# Recognizing an alanine-rich surface on a DUF732 protein

A surface rich in alanine gives a binder little to grip. Methyl groups make no hydrogen bonds and bury little area, so recognition depends heavily on close fit. The site considered here, on a DUF732 domain-containing protein from Actinomycetes, posed this problem: its helices displayed mostly small or aliphatic side chains, bordered by loops bearing arginine, serine and proline.

Target sequence: MKRLLLLAGLSAMVGLAAPAHAAPSGVDGQFLATLSGAGLSHRASDQATVSAGRAVCQLMDAGLSPMDTVVAVQATNPGFTIQTAGQFAAISTAHYCPEHM

Starting sequence of the 92-residue minibinder: DDDDDDDDDDEELKKAVKEALDELEKAVEEAAKDAEDDEEIAEDFKYLIDLIKNFKDFFDKSKFSPKTKILIAYYFMKIVFENFLDVKRRAA

The predicted pose of the binder on its target:
């Protein structure tokens, strides 16, 4: 029951650790440009979009199959079709964890 | 005996995640009410509320293992909370 406060506190601290940095560099910039070129509009800040892309890799590192990872992407972005979720997952994998391809 | 700790940890973590999702939803709902004089901000908060409600349903109904669901929930809450802080910053 009381462990909720610990999880909420950790989430709040993570948000504070995300300063307003100017430009995305290197791989993050390439990732965002590829999403834009594929017609995938970012939903919020560039930082949140990069975090979502890196989460794809972290799910597959944890053992999710590519198909289950796509389902998870769609579940966390209900406006995505399964095709759009698959496209996001593939672009994320290609930029952040190509070894999973 | 050691296996009991693992099973109890998964169920405790699932409960904690459900409670964290509820608290995050409540926090966004309260912020939306406080921003009633800016309908663009209120609409952005409503979008986040709808995301959280849809994810809570997924978390309850999905057949992923408990560890997998908790991992997905961690990244979901991190991403939503980053968006929530961005909207709050614009509301200030």
């Amino acid at each position: 029951m009381k462990r909720l406060l610990l999880l909420a506190g950790l989430s709040a601290m993570v948000g504070l650790a995300a300063p307003a940095h100017a430009a995305p560099s290197g791989v993050d910039g390439q990732f965002l440009a590829t999403l834009s070129g594929a017609g995938l509009s970012h939903r919020a800040s560039d930082q949140a979009t990069v975090s979502a892309g890196r989460a794809v890799c972290q799910l597959m590192d944890a053992g999710l199959s590519p198909m289950d990872t796509v389902v998870a992407v769609q579940a966390t972005n209900p406006g995505f079709t399964i095709q759009t979720a698959g496209q996001f997952a593939a672009i994320s994998t290609a930029h952040y964890c190509p070894e999973h391809m | 005996d050691d296996d009991d700790d693992d099973d109890d940890d998964d169920e405790e973590l699932k409960k904690a995640v459900k409670e964290a999702l509820d608290e995050l939803e409540k926090a966004v709902e309260e912020a939306a009410k406080d921003a009633e004089d800016d309908e663009e901000i209120a609409e952005d908060f409503k979008y986040l509320i709808d995301l959280i409600k849809n994810f809570k349903d997924f978390f309850d109904k999905s057949k992923f293992s408990p560890k997998t669901k908790i991992l997905i929930a961690y990244y979901f809450m991190k991403i939503v909370f980053e968006n929530f802080l961005d909207v709050k910053r614009r509301a200030a």

All structures and binding outcomes described here were computed, and none was measured. Every mutation was made in the binder, and each design was compared with the baseline, the best design up to that point.

## The second helix and its neighbors

The first design combined Ala16Ile, Leu51Ile and Phe64Asn, and it ranked lower than the starting binder. Leu51 had rested against target Pro78, and Phe64, in a loop, against target Asp68 and Val71; Ala16 had no steady contact. The variant could not be placed reliably on the target. Trading an aromatic ring for a small amide may have cost nonpolar packing, although three simultaneous changes left the cause open.

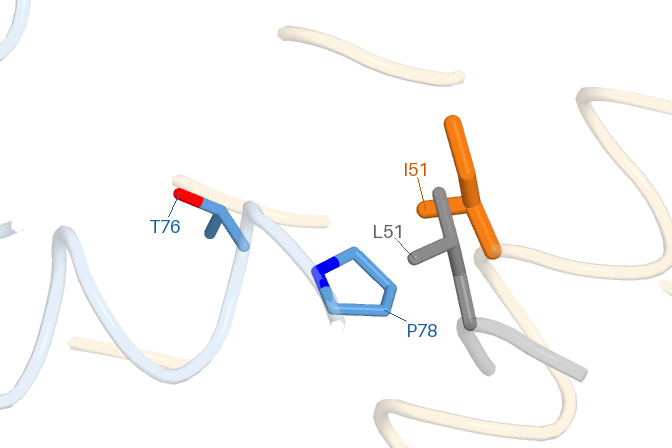
Leu51Ile is shown near target Thr76 and Pro78, with the old side chain gray, the new one orange and target residues blue, as in the other close-ups. Throughout, dashed lines are the polar contacts of just the one model drawn; the text counts only contacts that most of the models share.

Glu19Met, Phe81Ser and Glu82His together reduced predicted binding. In the binder's third helix, Phe81 had packed against target Ala12 and Glu82 had hydrogen-bonded to target Ser51, while Glu19 made no lasting contact. No dependable model of the complex emerged, so the loss of the ring or the carboxylate was only a possible explanation.

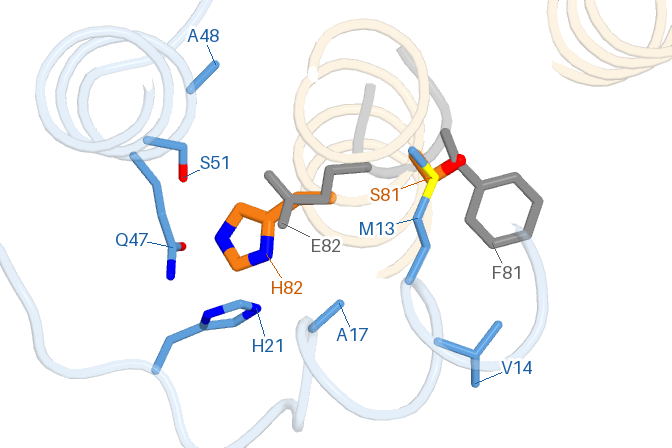
Glu82His and Phe81Ser are shown with target residues including Val14, His21 and Ser51.

The calculation disfavored the pair Asn54Asp and Lys78Arg. Asn54 had lain against target Pro78, and binder Lys78 had only grazed target Ser51. Aspartate brought a charge to a position beside a nonpolar ring, a plausible penalty, but the binding mode was too uncertain to confirm it.

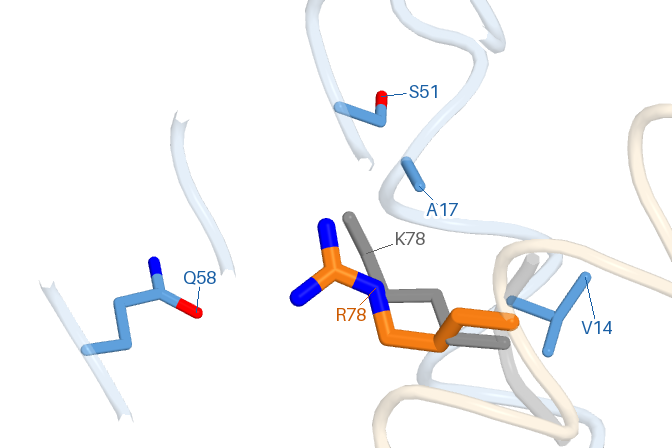
Lys78Arg is shown with target Val14, Ala17, Ser51 and Gln58.

## The loop and the third helix

Asn54Tyr, Phe64Tyr and Thr68Met produced a predicted loss. The original residues had touched target Pro78, the Asp68 and Val71 pair, and Leu64, respectively. All the replacements were larger, and crowding was conceivable, but their contacts could not be established.

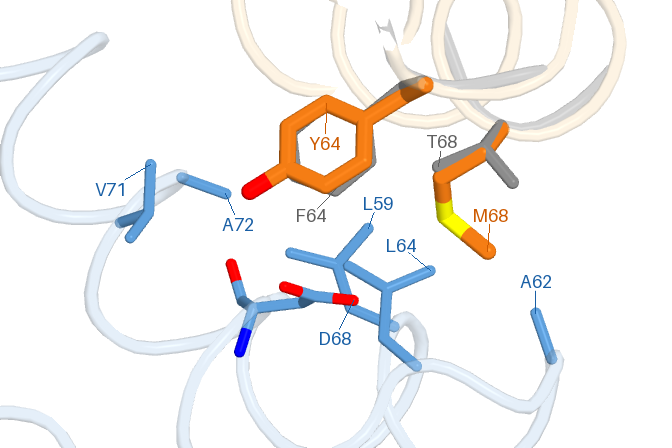
Phe64Tyr and Thr68Met, laid onto the earlier design's pose, are shown near target Leu64, Asp68 and Val71.

A design carrying Glu19Tyr, Phe55Met and Phe81Tyr ranked lower. It altered the rings that had met target Thr76 and Ala12, making the first a flexible chain and adding a hydroxyl to the second. Its placement was uncertain, and no single mutation could be blamed.

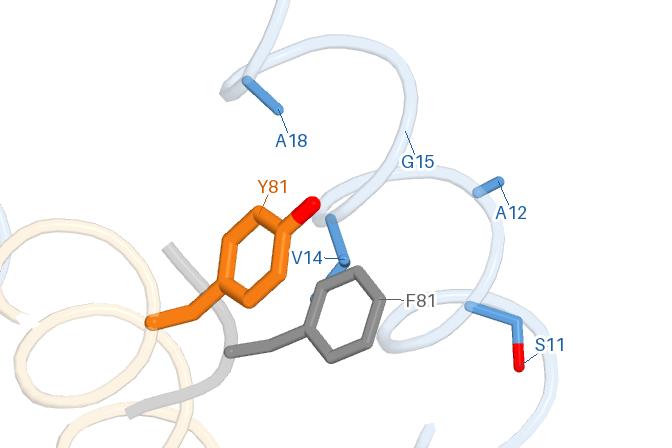
Phe81Tyr is shown with target Ser11, Ala12, Val14, Gly15 and Ala18.

Glu12Asp with Phe64Leu was expected to reduce affinity. The complex again lacked a well-defined arrangement. Because Glu12 had no steady contact, suspicion fell on position 64, where leucine kept the hydrophobic character but perhaps lacked the ring's reach toward target Asp68 and Val71.

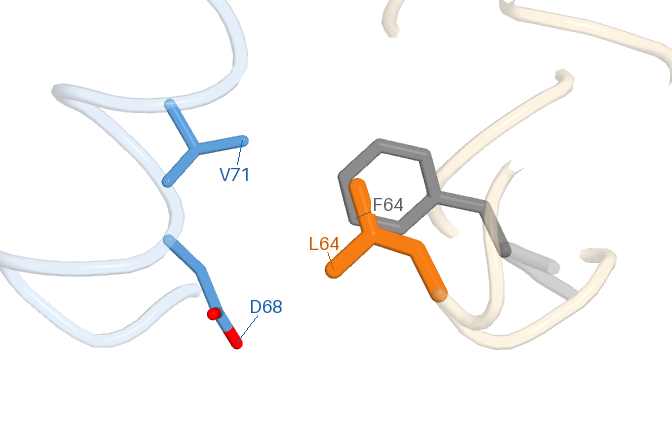
Phe64Leu is shown beside target Asp68 and Val71.

Ala16Gln, Phe64Tyr and Tyr75Phe were disfavored as a set. Tyr75 had packed against target Ala55 and Gln58 and hydrogen-bonded to the latter, a bond that phenylalanine could not make. With no trustworthy pose, its effect could not be separated from that of another change at Phe64. The starting binder remained the baseline.

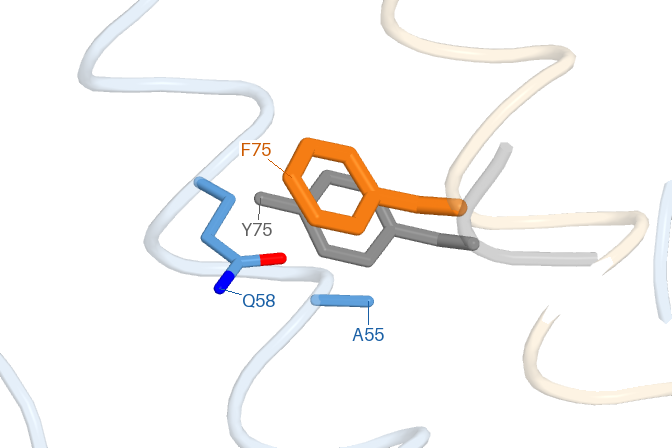
Tyr75Phe is shown beside target Ala55 and Gln58.

## The arginine loop and the alanine-rich face

Glu43Asp, Tyr47Trp and Val80Phe improved predicted binding, and this design became the baseline. Glu43 had made no steady contact, whereas Asp43 formed a salt bridge with target Arg43. Tyr47 had packed against that arginine, and the broader ring of Trp47 covered target Ala44 as well. Arginine suits both kinds of partner, since its flat, charged group can pair with a carboxylate or lie against an aromatic face.

Position 80 had no steady contact before or after. The binder also shifted, and Asn54 gained a hydrogen bond to the backbone of target Ala75, so the benefit may have extended beyond the mutated positions.

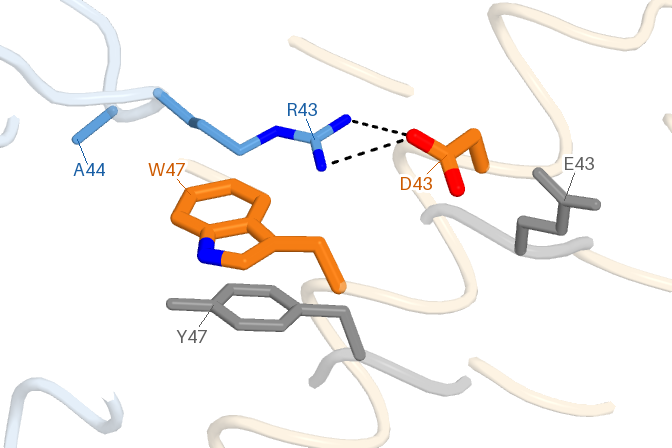
Tyr47Trp and Glu43Asp are shown with target Arg43 and Ala44.

Leu51Asn, Phe76Gly and Lys78Phe gave a predicted gain and were carried forward. Binder Lys78, which by then lay against target Val14, gave way to a ring that packed on target Met13, Ser51 and Ala55. Asn51 kept leucine's contact with target Pro78, while Gly76 retained little of phenylalanine's contact with target Thr76.

The binder moved again. Phe55, Phe58 and Thr68 gained packing on target Ala75, Val71 and Asp68, respectively. The Asp43 salt bridge was lost, as were the contacts of Leu71 with target Leu59 and of Tyr75 with target Gln58. Removing one ring and adding another may have let the helix settle better against the small side chains opposite.

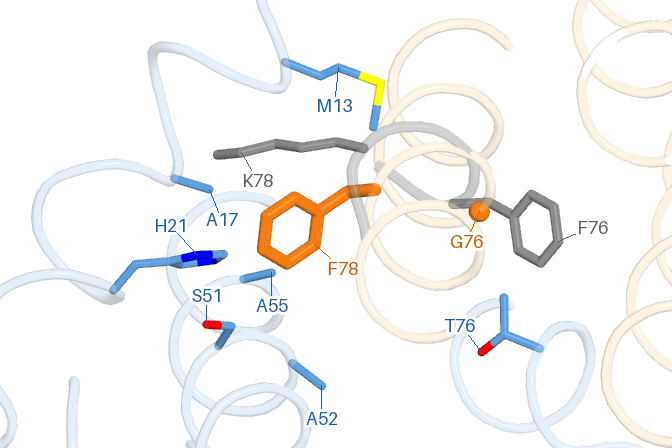
Lys78Phe and Phe76Gly are shown with target residues including Met13, Ser51, Ala55 and Thr76.

With Asn54Tyr, Tyr75Phe and Glu82Arg, the design ranked higher and replaced the baseline. Tyr54 gave up asparagine's backbone hydrogen bond but packed on target Ala75 as well as Pro78. Tyr75 had come to sit among target Ala55, Leu59, Ala72, Val73 and Thr76; Phe75 kept these neighbors and added Val56, in a largely nonpolar pocket suited to a plain ring. Glu82 had been hydrogen-bonded to target His21, whereas Arg82 only brushed target Gln47 and Ser51.

Both Asn54Tyr and Tyr75Phe had appeared earlier in lower-ranking designs. Their value may have depended on the shifted pose, or been masked by the Phe64Tyr that accompanied each.

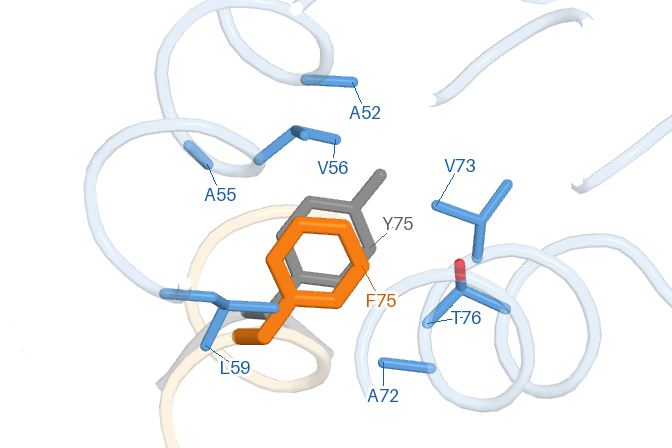
Tyr75Phe is shown among target Ala52, Ala55, Val56, Leu59, Ala72, Val73 and Thr76.

## Along the third helix and its flanks

Leu71Trp, Phe78His and Asn83Leu caused a large predicted loss. Trp71 added target Leu59 to leucine's contacts with Ala62 and Leu64, and Leu83 packed on target Ala44, which asparagine had scarcely reached. His78 touched target Met13 and hydrogen-bonded to Ser51, but lost phenylalanine's packing on Ser51 and Ala55. Trp47 also lost target Ala44. The new contacts evidently did not compensate, perhaps because a polar ring covered the small side chains less well.

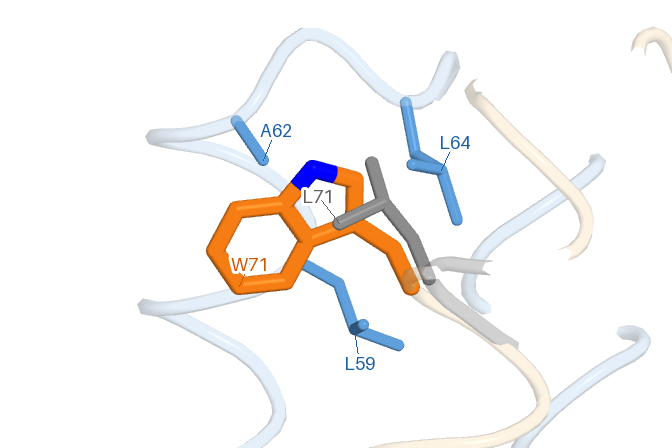
Leu71Trp is shown with target Leu59, Ala62 and Leu64, with the old binder laid onto the new pose.

Phe58Tyr, Tyr74Ala and Phe75Tyr left predicted binding essentially unchanged, and the baseline was kept. Tyr58 preserved the packing on target Val71 and Ala75, and position 74 had no steady contact in either form. Tyr75 hydrogen-bonded to the backbone of target Ala52 but lost Val56 and Val73. As the pose shifted, Phe80 lost its packing on target Thr76, and Asp86 its packing on Ser45. The new bond may have roughly offset these losses.

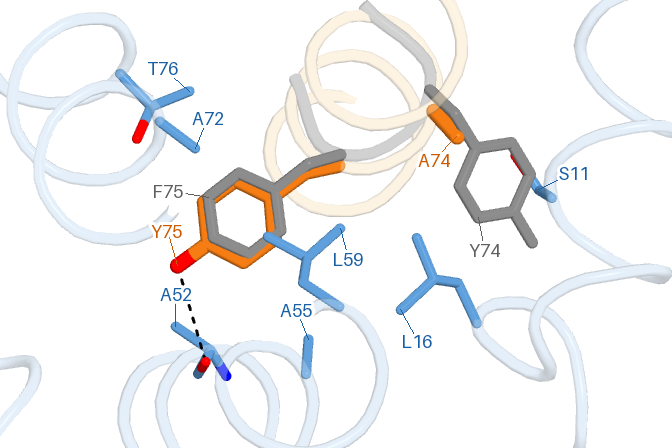
Phe75Tyr and Tyr74Ala are shown with target residues including Ala52, Ala55, Leu59 and Thr76, with the old binder laid onto the new pose.

The calculation strongly disfavored Asp43Tyr with Asp86Glu. Tyr43 packed on target Arg43, which aspartate had been only just touching. Asp86 had both packed against and hydrogen-bonded to target Ser45, whereas the longer Glu86 lay against Gln47 instead. The serine probably required the shorter carboxylate, although removing a negative charge near the arginine could also have contributed.

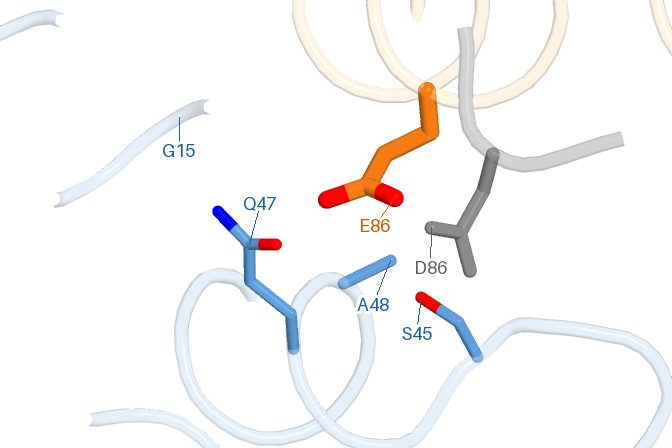
Asp86Glu is shown with target Gly15, Ser45, Gln47 and Ala48.

Asp22Glu and Tyr74Gln were expected to enhance affinity, and both entered the baseline. Neither original residue had a steady contact, nor did Glu22, and Gln74 only skimmed target Leu6 and Leu10. The contacts did not explain this gain.

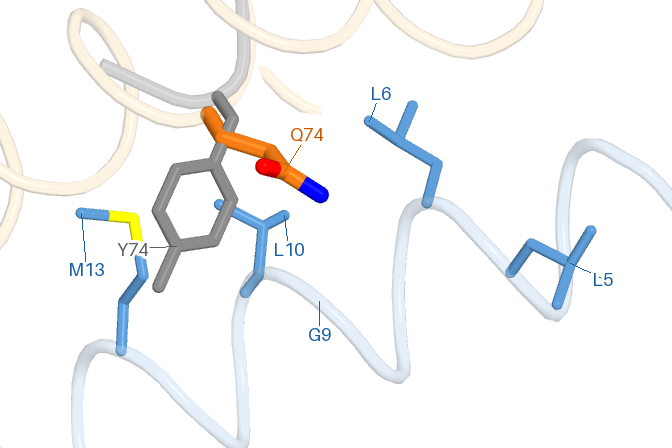
Tyr74Gln is shown with target residues including Leu6, Leu10 and Met13, with the old binder laid onto the new pose.

Predicted binding fell sharply with Lys26Glu, Phe58Lys and Phe75Tyr. Lys26 had no steady contact, but Phe58 had covered target Val71 and Ala75, and Phe75 had occupied the nonpolar pocket. No reliable pose was obtained. Since tyrosine had been tolerated at both 58 and 75, the charged lysine facing nonpolar side chains was the likelier cause.

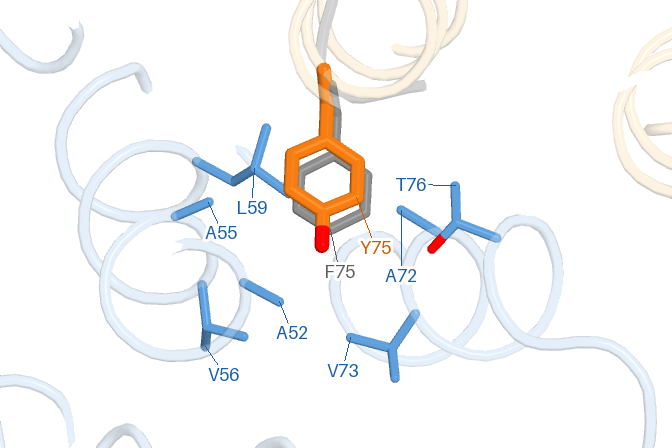
Phe75Tyr is shown with target residues including Ala55, Val56, Leu59 and Val73.

The combination of Leu71Phe, Phe78Leu and Arg82Tyr ranked far lower. The baseline residues had packed on target Ala62 and Leu64, Ser51 and Ala55, and Gln47 and Ala48, respectively, and the variant's position could not be defined. As in the design with Leu71Trp, position 71 had been enlarged and Phe78 replaced, so either could have disturbed the fit.

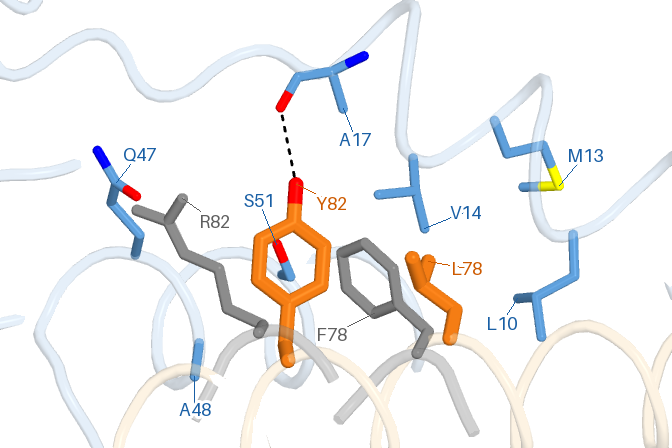
Arg82Tyr and Phe78Leu are shown with target residues including Met13, Gln47, Ala48 and Ser51.

Asp43Glu, Met77Tyr and Asn83Val brought a large predicted loss. Asp43 had been making a backbone hydrogen bond with target Arg43, while Met77 lightly touched target Leu10, and Asn83 target Ala44 and Ala48. No convincing complex resulted. A longer acid might have disturbed the arginine contact, and valine, which is less suited to helices, might have unsettled the third helix.

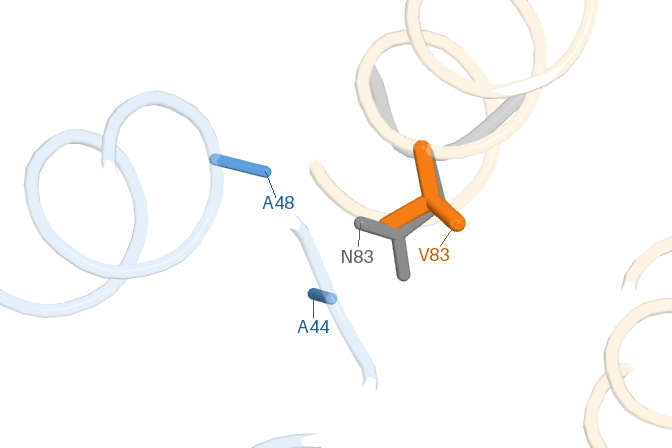
Asn83Val, laid onto the earlier design's pose, is shown with target Ala44 and Ala48.

## The interface as a whole

The best design was the baseline established by Asp22Glu and Tyr74Gln. It ranked far higher than the starting binder, and its interface was predicted with confidence.

Final sequence: DDDDDDDDDDEELKKAVKEALEELEKAVEEAAKDAEDDEEIADDFKWLIDNIKYFKDFFDKSKFSPKTKILIAQFGMFIFFRNFLDVKRRAA

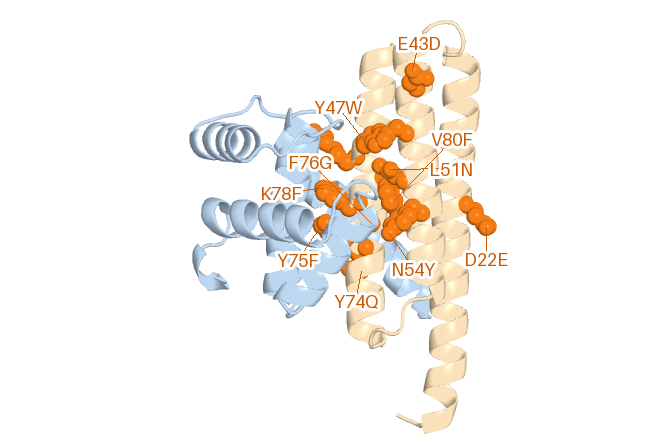
The whole final complex is shown with the target pale blue, the binder pale orange and the side chains that differ from the start as orange spheres.

The predictions favored aromatic rings spread over the target's small side chains. Binder Phe75 occupied the pocket around target Ala55, Val56, Leu59 and Val73, where tyrosine was also tolerated, and Phe78 covered target Ser51 and Ala55. Tyr54, Phe55 and Phe58 lined the stretch from target Val71 to Pro78, with Phe64 against target Asp68. Aliphatic Leu71, Ile72 and Ile79 filled in beside them, Phe80 met target Thr76, and glycine was accommodated at binder position 76.

At the polar edge, the calculation favored short acids and a broad ring. Binder Asp43 and Trp47 engaged target Arg43, binder Asp44 supplied the salt bridge to it, and Asp86 hydrogen-bonded to target Ser45.

Designs were disfavored when they replaced Phe64 or Phe78, put a charge at 58, enlarged Leu71, made Asn83 hydrophobic, or lengthened the side chains at 43 and 86. Because no mutation was tested alone, these preferences remained inferences from combinations.